A protein surface that mixes oily side chains with charged and polar ones poses a chemical problem: a binder must shield the oily groups from water without stranding the polar ones. Here that surface is a mostly helical site on the tellurite resistance protein TerB from Bacteroidota, and the binder is an 82-residue, three-helix miniprotein.

Target sequence: MTDKEKLYETLGELMFAVAMADGMIQDAEMKTMHQILDRHPWASTIRWSFDYERAKQSSVEENYQKAIAVCHRHGPAPEYHEFIDVMQKIAEANGTVAPEEAHLIQSFSHDLTERFRRDLERFL

Starting binder: MKKELKKEIKKVLKRLKKAMKEYAEVFDDEEMEDFAEDFVDKAEDKIDNSDLTEDELEKELKKFQKMLKSFQKFLEALKKSQ

Co-folded model of the target and the binder:
Amino acid sequence: MTDKEKLYETLGELMFAVAMADGMIQDAEMKTMHQILDRHPWASTIRWSFDYERAKQSSVEENYQKAIAVCHRHGPAPEYHEFIDVMQKIAEANGTVAPEEAHLIQSFSHDLTERFRRDLERFL
Amino acid sequence: MKKELKKEIKKVLKRLKKAMKEYAEVFDDEEMEDFAEDFVDKAEDKIDNSDLTEDELEKELKKFQKMLKSFQKFLEALKKSQ
């Protein structure tokens, strides 16, 4: 599995975590996910990952911890901009972002900035 | 050569500092503010005093440039999610 393929597998896990953050995946969130994946170069990887976690009925926390661990091992990547945008789009699918979804996106953002600071410190 | 590479690295470090301080201001993050000041001061000092080869300096320049680009894009995404 390539590093980029692993990152997009991780995006599927993040999409599942955001969609399930309030306890269930709503139809609007599924529709938004399909729109995001339409003609996406990595759609099959992302969809497989999301469907796997849904079928497994994985917890939100388990998916988040798996995803952030991959991002930490990979280090800084321009793909994280896309990941934030995708998480936000799913969270907005019903018109407003639930507190649980906002917290999850904020936690991901915070954890990435902490890793970013550590990566810079390795130069010292 | 080495002198020019060190100068370019410092320019990227100053841009990193600016981006990190923008993050800190937007998100009221004192830790990032303090880090931006402390890290860049120490990094510039290390560059000035380093025995790194020209190839090693070029490698570090490319790494810092990549980190700057990634962080700037990340910051823009975070601002949109506000």

All structures and binding effects here are computed, and none is measured. Each step makes changes to the best binder so far, called the incumbent, and is judged against it.

## Step 1: positions 64 and 74

The first changes are p.Phe64Gln + p.Phe74Tyr, both in binder helix 3. Phe64 rests on target Leu120 and Phe123, and Phe74 on target Ser109, Leu112 and Thr113. Computed binding goes down. Gln64 only grazes Phe123, while Tyr74 lies against target Tyr80 instead. Both changes add polarity, which may suit these partly oily surroundings poorly.

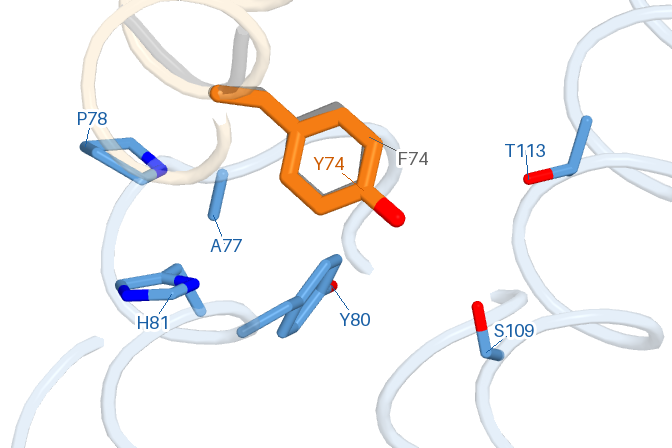
p.Phe74Tyr near target Tyr80, Ser109 and Thr113, with the old binder laid onto the new pose (old side chain gray, new orange, target residues blue). These views use one predicted model apiece and draw its polar contacts as dashes; a bond that most other predictions lack is treated as absent in the text.

## Step 2: positions 35, 71 and 78

In p.Phe35Leu + p.Phe71Tyr + p.Leu78Arg, the original residues touch, respectively, target Arg117, Leu120 and Glu121; Phe116; and Ser109. The predicted loss is large. No reliable bound arrangement emerges, so there are no new contacts to explain it.

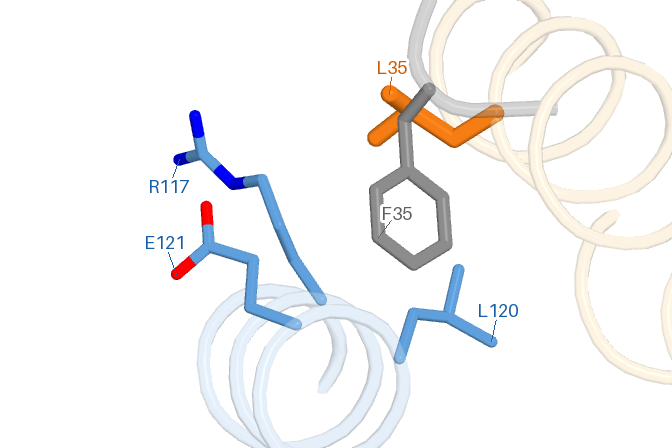
p.Phe35Leu with target Arg117, Leu120 and Glu121.

## Step 3: positions 42 and 64

Next comes p.Lys42Leu + p.Phe64Asp. Binder Lys42 leans on target Leu124, and Phe64 on Leu120 and Phe123. Predicted binding is sharply reduced, and the binder cannot be placed with confidence. Burying a carboxylate against hydrocarbon is costly, making Asp64 a plausible cause, though Leu42 may contribute.

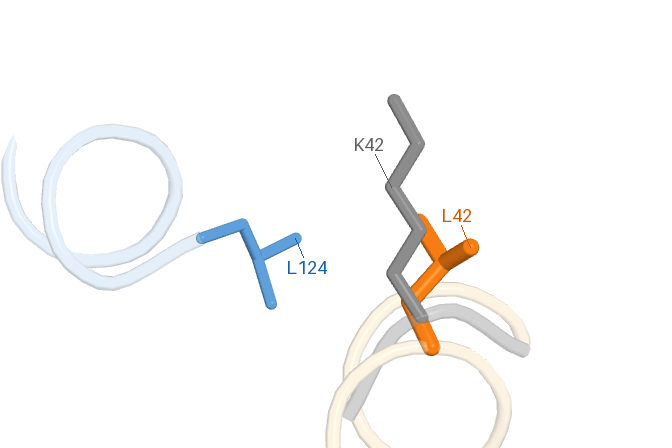
p.Lys42Leu beside target Leu124.

## Step 4: positions 20 and 81

With p.Met20Leu + p.Ser81Ala, the old methionine in helix 1 touches target Phe116 and Leu120, and the serine in helix 3 meets target Gln88. The pair is predicted to improve binding and becomes the incumbent.

Leu20 keeps Phe116, Ala81 keeps Gln88, and binder Leu16 now reaches Phe116 and Leu120, while binder Met32 loses target Thr113. Leucine is less flexible than methionine and alanine favors helices more than serine, so either could help.

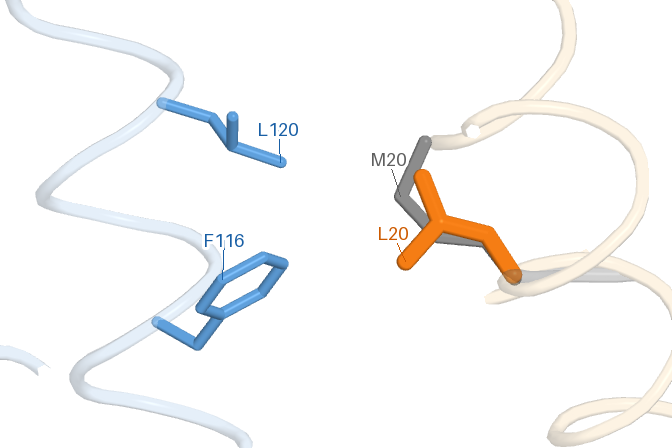
p.Met20Leu with target Phe116 and Leu120.

## Step 5: positions 20 and 23

The changes p.Leu20Ala + p.Tyr23Phe alter helix 1 where it meets target Phe116 and Thr113, respectively. Computed binding goes down steeply, leaving no dependable model of the complex. Alanine may leave a hollow beside Phe116, but the missing tyrosine hydroxyl could also matter.

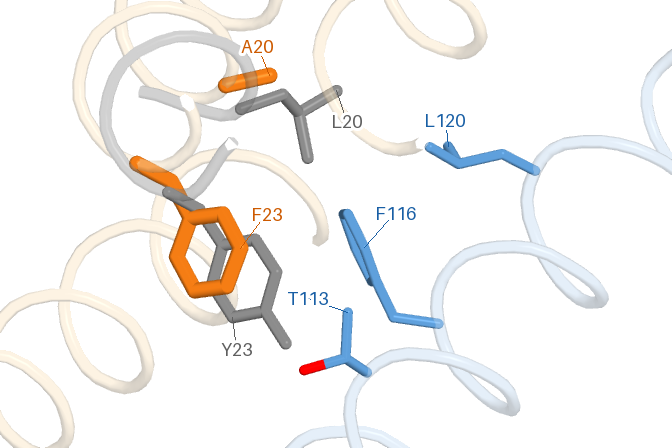
p.Tyr23Phe + p.Leu20Ala with target Thr113, Phe116 and Leu120.

## Step 6: positions 23 and 64

In p.Tyr23Phe + p.Phe64Asn, the outgoing tyrosine touches target Thr113, and the phenylalanine touches Leu120 and Phe123. This is expected to reduce affinity greatly, and the binder's placement is uncertain. Phe23 has now appeared in two large losses, but each time with a partner change that could account for the result.

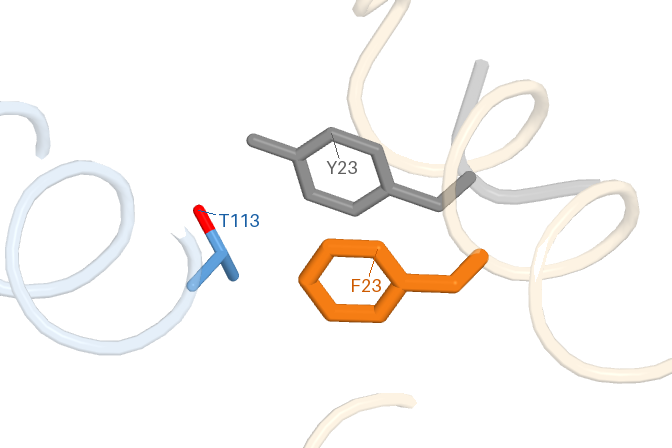
p.Tyr23Phe beside target Thr113.

## Step 7: positions 16 and 60

This step makes p.Leu16Ile + p.Glu60Ile. Binder Leu16 contacts target Phe116 and Leu120, and Glu60 lies against Phe123. Predicted binding is essentially unchanged, and the incumbent stays. Ile16 retains only Leu120, while Ile60 still meets Phe123. Both positions may be tolerant, or their effects may cancel.

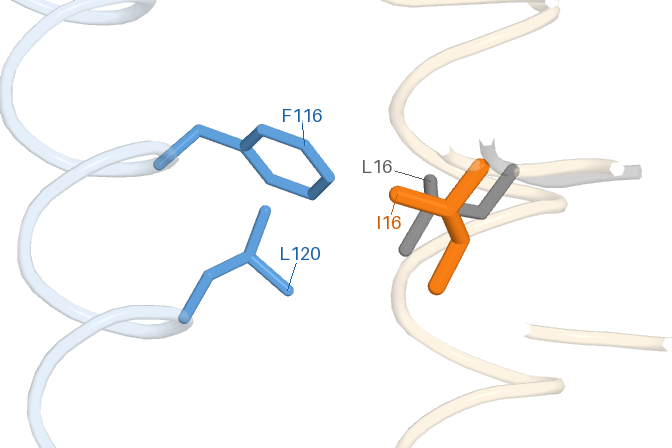
p.Leu16Ile with target Phe116 and Leu120.

## Step 8: positions 16, 70 and 77

Here the changes are p.Leu16Ile + p.Ser70His + p.Ala77Ser. Leu16 touches target Phe116 and Leu120, Ser70 brushes the target's loop residues Ala77 and Pro78, and the binder's own Ala77 sits on target His81 and Ile84. The result is a predicted gain, and all three are carried forward.

Ile16 again keeps only Leu120, and His70 rests on Pro78. Ser77 preserves alanine's contacts while hydrogen bonding to target Asp85 and the backbone of His81. A small hydroxyl group seems well suited to this polar spot, although its contribution is not isolated.

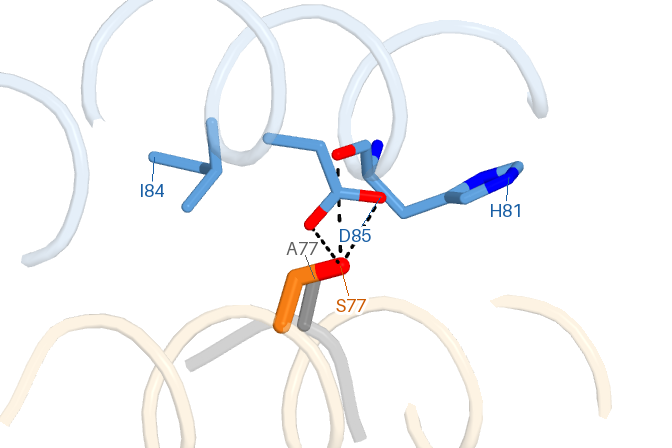
Binder p.Ala77Ser with target His81, Ile84 and Asp85.

## Step 9: positions 13, 27 and 74

In p.Leu13Phe + p.Phe27Met + p.Phe74Leu, the first two residues, in helix 1, have no lasting target contact. Phe74 now spans target Tyr80, Ile84, Ser109 and Leu112. The combination is predicted to impair binding.

Phe13 reaches target Phe123 and Met27 reaches Gln106, but Leu74 gives up Ser109 and binder Leu78 loses Ile84. The new contacts perhaps fail to repay looser packing along helix 3.

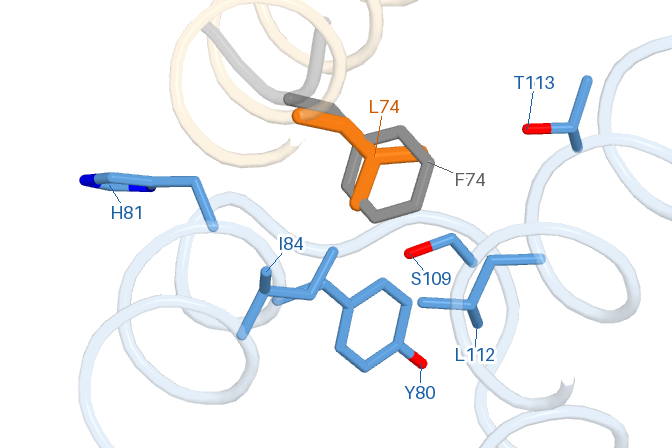
p.Phe74Leu among target Tyr80, Ile84, Ser109 and Leu112.

## Step 10: positions 63 and 67

The pair p.Lys63Tyr + p.Met67Gly replaces a lysine with no settled target contact and a methionine lying across target Phe116, Asp119 and Leu120. A large predicted loss follows. Tyr63 hydrogen bonds to the backbone of Asp119, but Gly67 scarcely reaches Phe116. Glycine probably leaves a cavity and may also loosen helix 3.

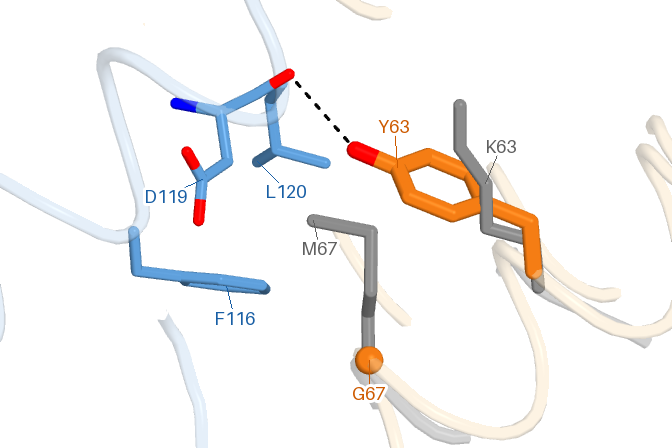
p.Met67Gly + p.Lys63Tyr with target Phe116, Asp119 and Leu120.

## Step 11: positions 20 and 78

Before p.Leu20Pro + p.Leu78Met, binder Leu20 contacts target Phe116, and Leu78 contacts Ile84 and Ser109. Computed binding goes down heavily.

The binder shifts: Pro20 makes no stable contact, Met78 only skims the target, and binder Ile16 and Tyr23 lose theirs. Proline lacks the backbone NH that a helix uses for hydrogen bonding, so distortion of helix 1 is a likely explanation.

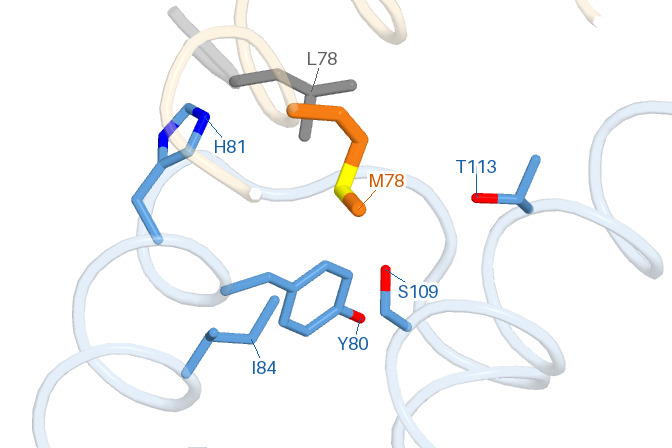
p.Leu78Met near target Ile84 and Ser109, with the old binder laid onto the new pose.

## Step 12: positions 64 and 71

Two binder rings are exchanged in p.Phe64His + p.Phe71Tyr. Phe64 meets target Leu120 and Phe123, and Phe71 meets Phe116. Predicted binding is greatly reduced, with no trustworthy placement to inspect. Both replacements are aromatic but more polar, which suggests that a ring alone is insufficient at one or both positions.

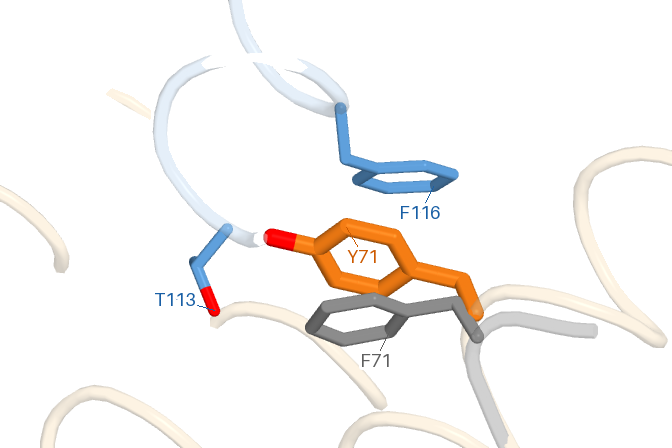
p.Phe71Tyr near target Thr113 and Phe116, with the variant laid onto the earlier design's pose.

## Step 13: positions 64 and 78

With p.Phe64Met + p.Leu78Tyr, the residues replaced touch target Leu120 and Phe123, and target Ile84 and Ser109, respectively. The changes are expected to reduce affinity.

Met64 holds only Phe123. Tyr78 keeps Ser109 but trades Ile84 for target Ile105 and Gln106. Methionine is nonpolar, so shape may matter at 64 as well as oiliness, though the bulkier Tyr78 could be responsible.

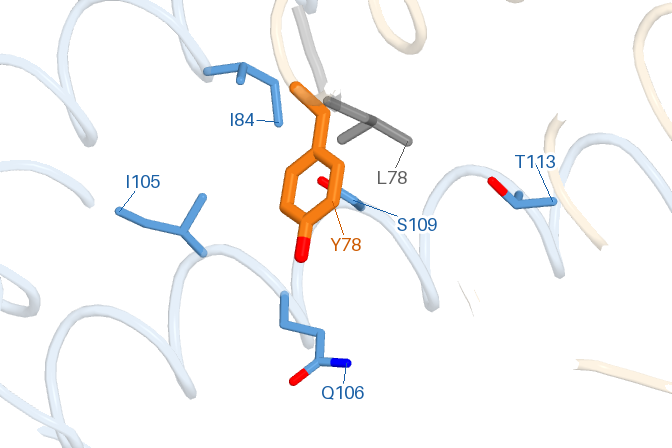
p.Leu78Tyr with target Ile84, Ile105, Gln106 and Ser109.

## Step 14: positions 27, 60 and 74

The set is p.Phe27Met + p.Glu60Ile + p.Phe74Leu. Binder Phe27 has no regular target partner, Glu60 touches target Phe123, and Phe74 touches Tyr80, Ile84, Ser109 and Leu112. Computed binding goes down.

Met27 finds Gln106 and Ile60 keeps Phe123, but Leu74 holds only Ile84 and Leu112. As in step 9, leucine may be too small, yet Met27 accompanies it both times and cannot be excluded.

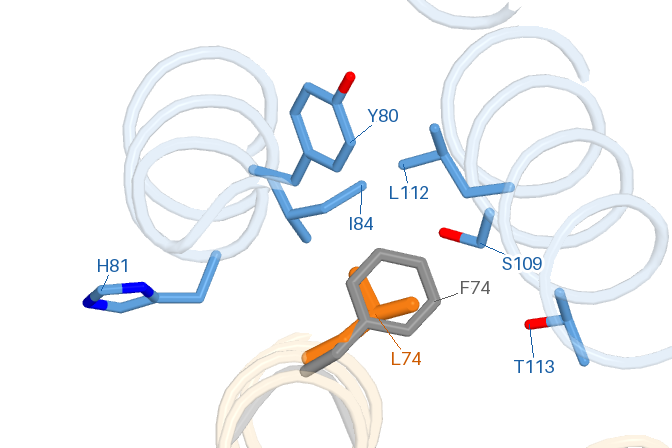
p.Phe74Leu with target Tyr80, Ile84, Ser109 and Leu112.

## Step 15: positions 32 and 81

In p.Met32Gln + p.Ala81Val, the methionine of helix 2 lies along target Arg117, and the alanine meets Gln88. The outcome is a predicted loss. Gln32 merely brushes Thr113 and Arg117, while Val81 retains Gln88. Glutamine may cover arginine's hydrocarbon stem less well, and valine is less comfortable in a helix than alanine.

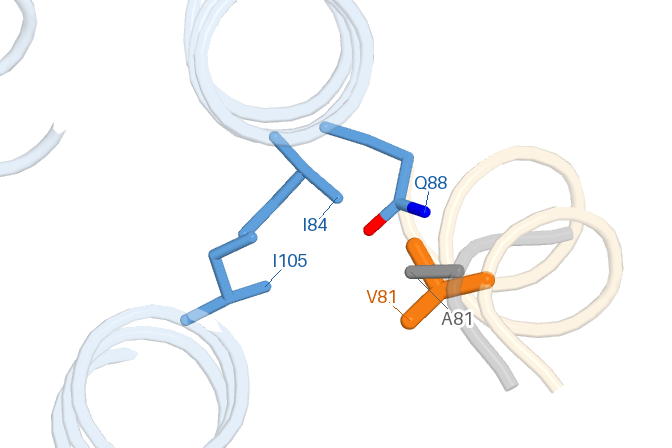
p.Ala81Val with target Ile84, Gln88 and Ile105.

## Step 16: positions 63 and 78

The changes are p.Lys63Tyr + p.Leu78Ile. Binder Lys63 has no persistent target contact, and Leu78 rests on target Ile84 and Ser109. They are expected to enhance affinity, and this design becomes the incumbent.

Tyr63 hydrogen bonds to both the side chain and backbone of target Asp119. Ile78 keeps leucine's partners, binder Met67 gains target Pro76, and Ile16 loses Leu120. The new bonds plausibly help, though Ile78 may too. Since Tyr63 is compatible with a gain, the loss in step 10 points more firmly to Gly67.

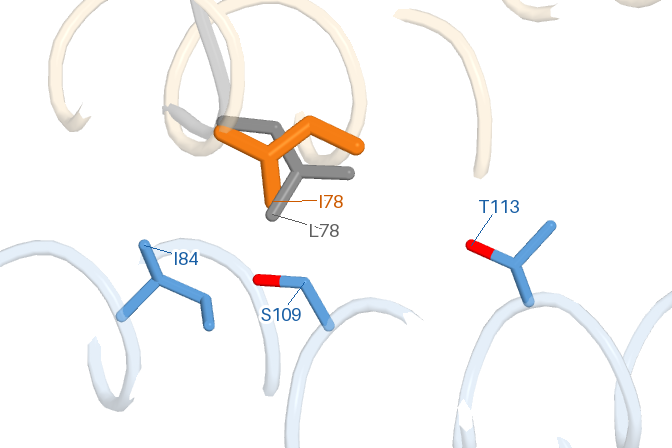
p.Leu78Ile with target Ile84, Ser109 and Thr113.

## Step 17: positions 39 and 67

In p.Phe39Met + p.Met67Ala, Phe39 of helix 2 covers target Leu120 and Leu124, while Met67 spans Pro76, Phe116, Asp119 and Leu120. This is predicted to impair binding severely.

Met39 hardly reaches either leucine, Ala67 keeps only Phe116, and Tyr63 loses its bond to the Asp119 backbone. Thinning the cover over Leu120 from two sides is a likely cause.

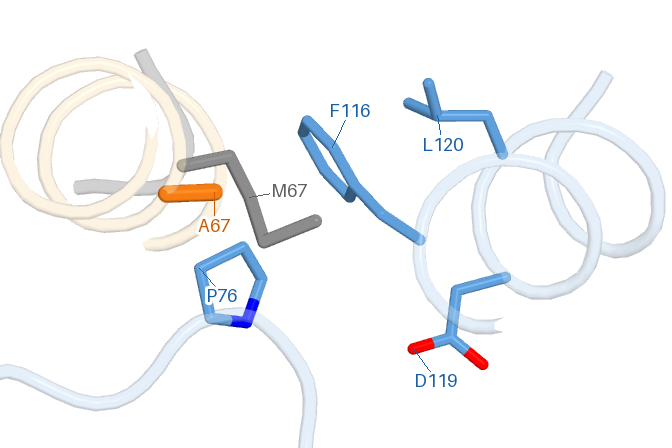
p.Met67Ala with target Pro76, Phe116, Asp119 and Leu120.

## What this target wants

The best design is the incumbent from step 16, with predicted binding far above that of the start and a confidently modelled interface. It carries p.Leu16Ile + p.Met20Leu + p.Lys63Tyr + p.Ser70His + p.Ala77Ser + p.Leu78Ile + p.Ser81Ala.

Final binder: MKKELKKEIKKVLKRIKKALKEYAEVFDDEEMEDFAEDFVDKAEDKIDNSDLTEDELEKELKYFQKMLKHFQKFLESIKKAQ

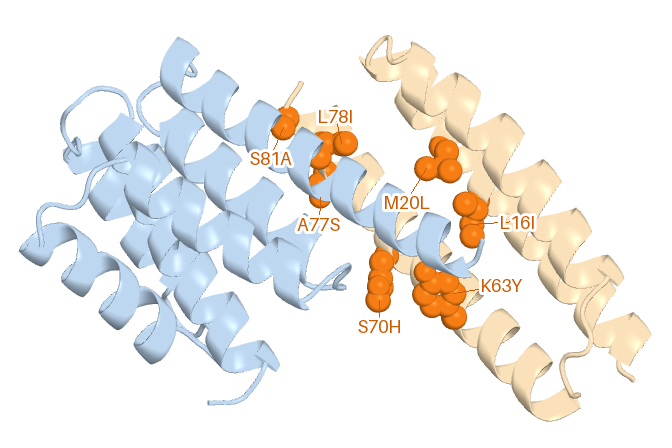
The whole final complex, with the target pale blue, the binder pale orange and side chains that differ from the start as orange spheres.

The predictions favor full, nonpolar coverage of target Phe116, Leu120, Phe123 and Leu124. The binder supplies this through phenylalanines at 35, 39, 64 and 71, leucine at 20 and the long methionine at 67. Beside them, binder Met32 and Tyr23 cover target Arg117 and Thr113, and Lys46 bonds to the backbone of Phe123. Toward target Tyr80, Ile84, Ser109 and Leu112, the favored binder residues are a broad phenylalanine at 74 and a branched aliphatic side chain at 78.

Polar groups are favored where they have partners: binder Tyr63 with target Asp119, and binder Ser77 with target His81 and Asp85. The best design also sets His70 against the target's loop and a small Ala81 against Gln88.

The predictions argue against polar or charged residues at binder position 64, shrinking 20, 67 or 74, and putting glycine or proline in the contacting helices. Extra contacts at the edge do not appear to make up for lost packing. Because every step combines changes, these preferences for individual positions remain inferences.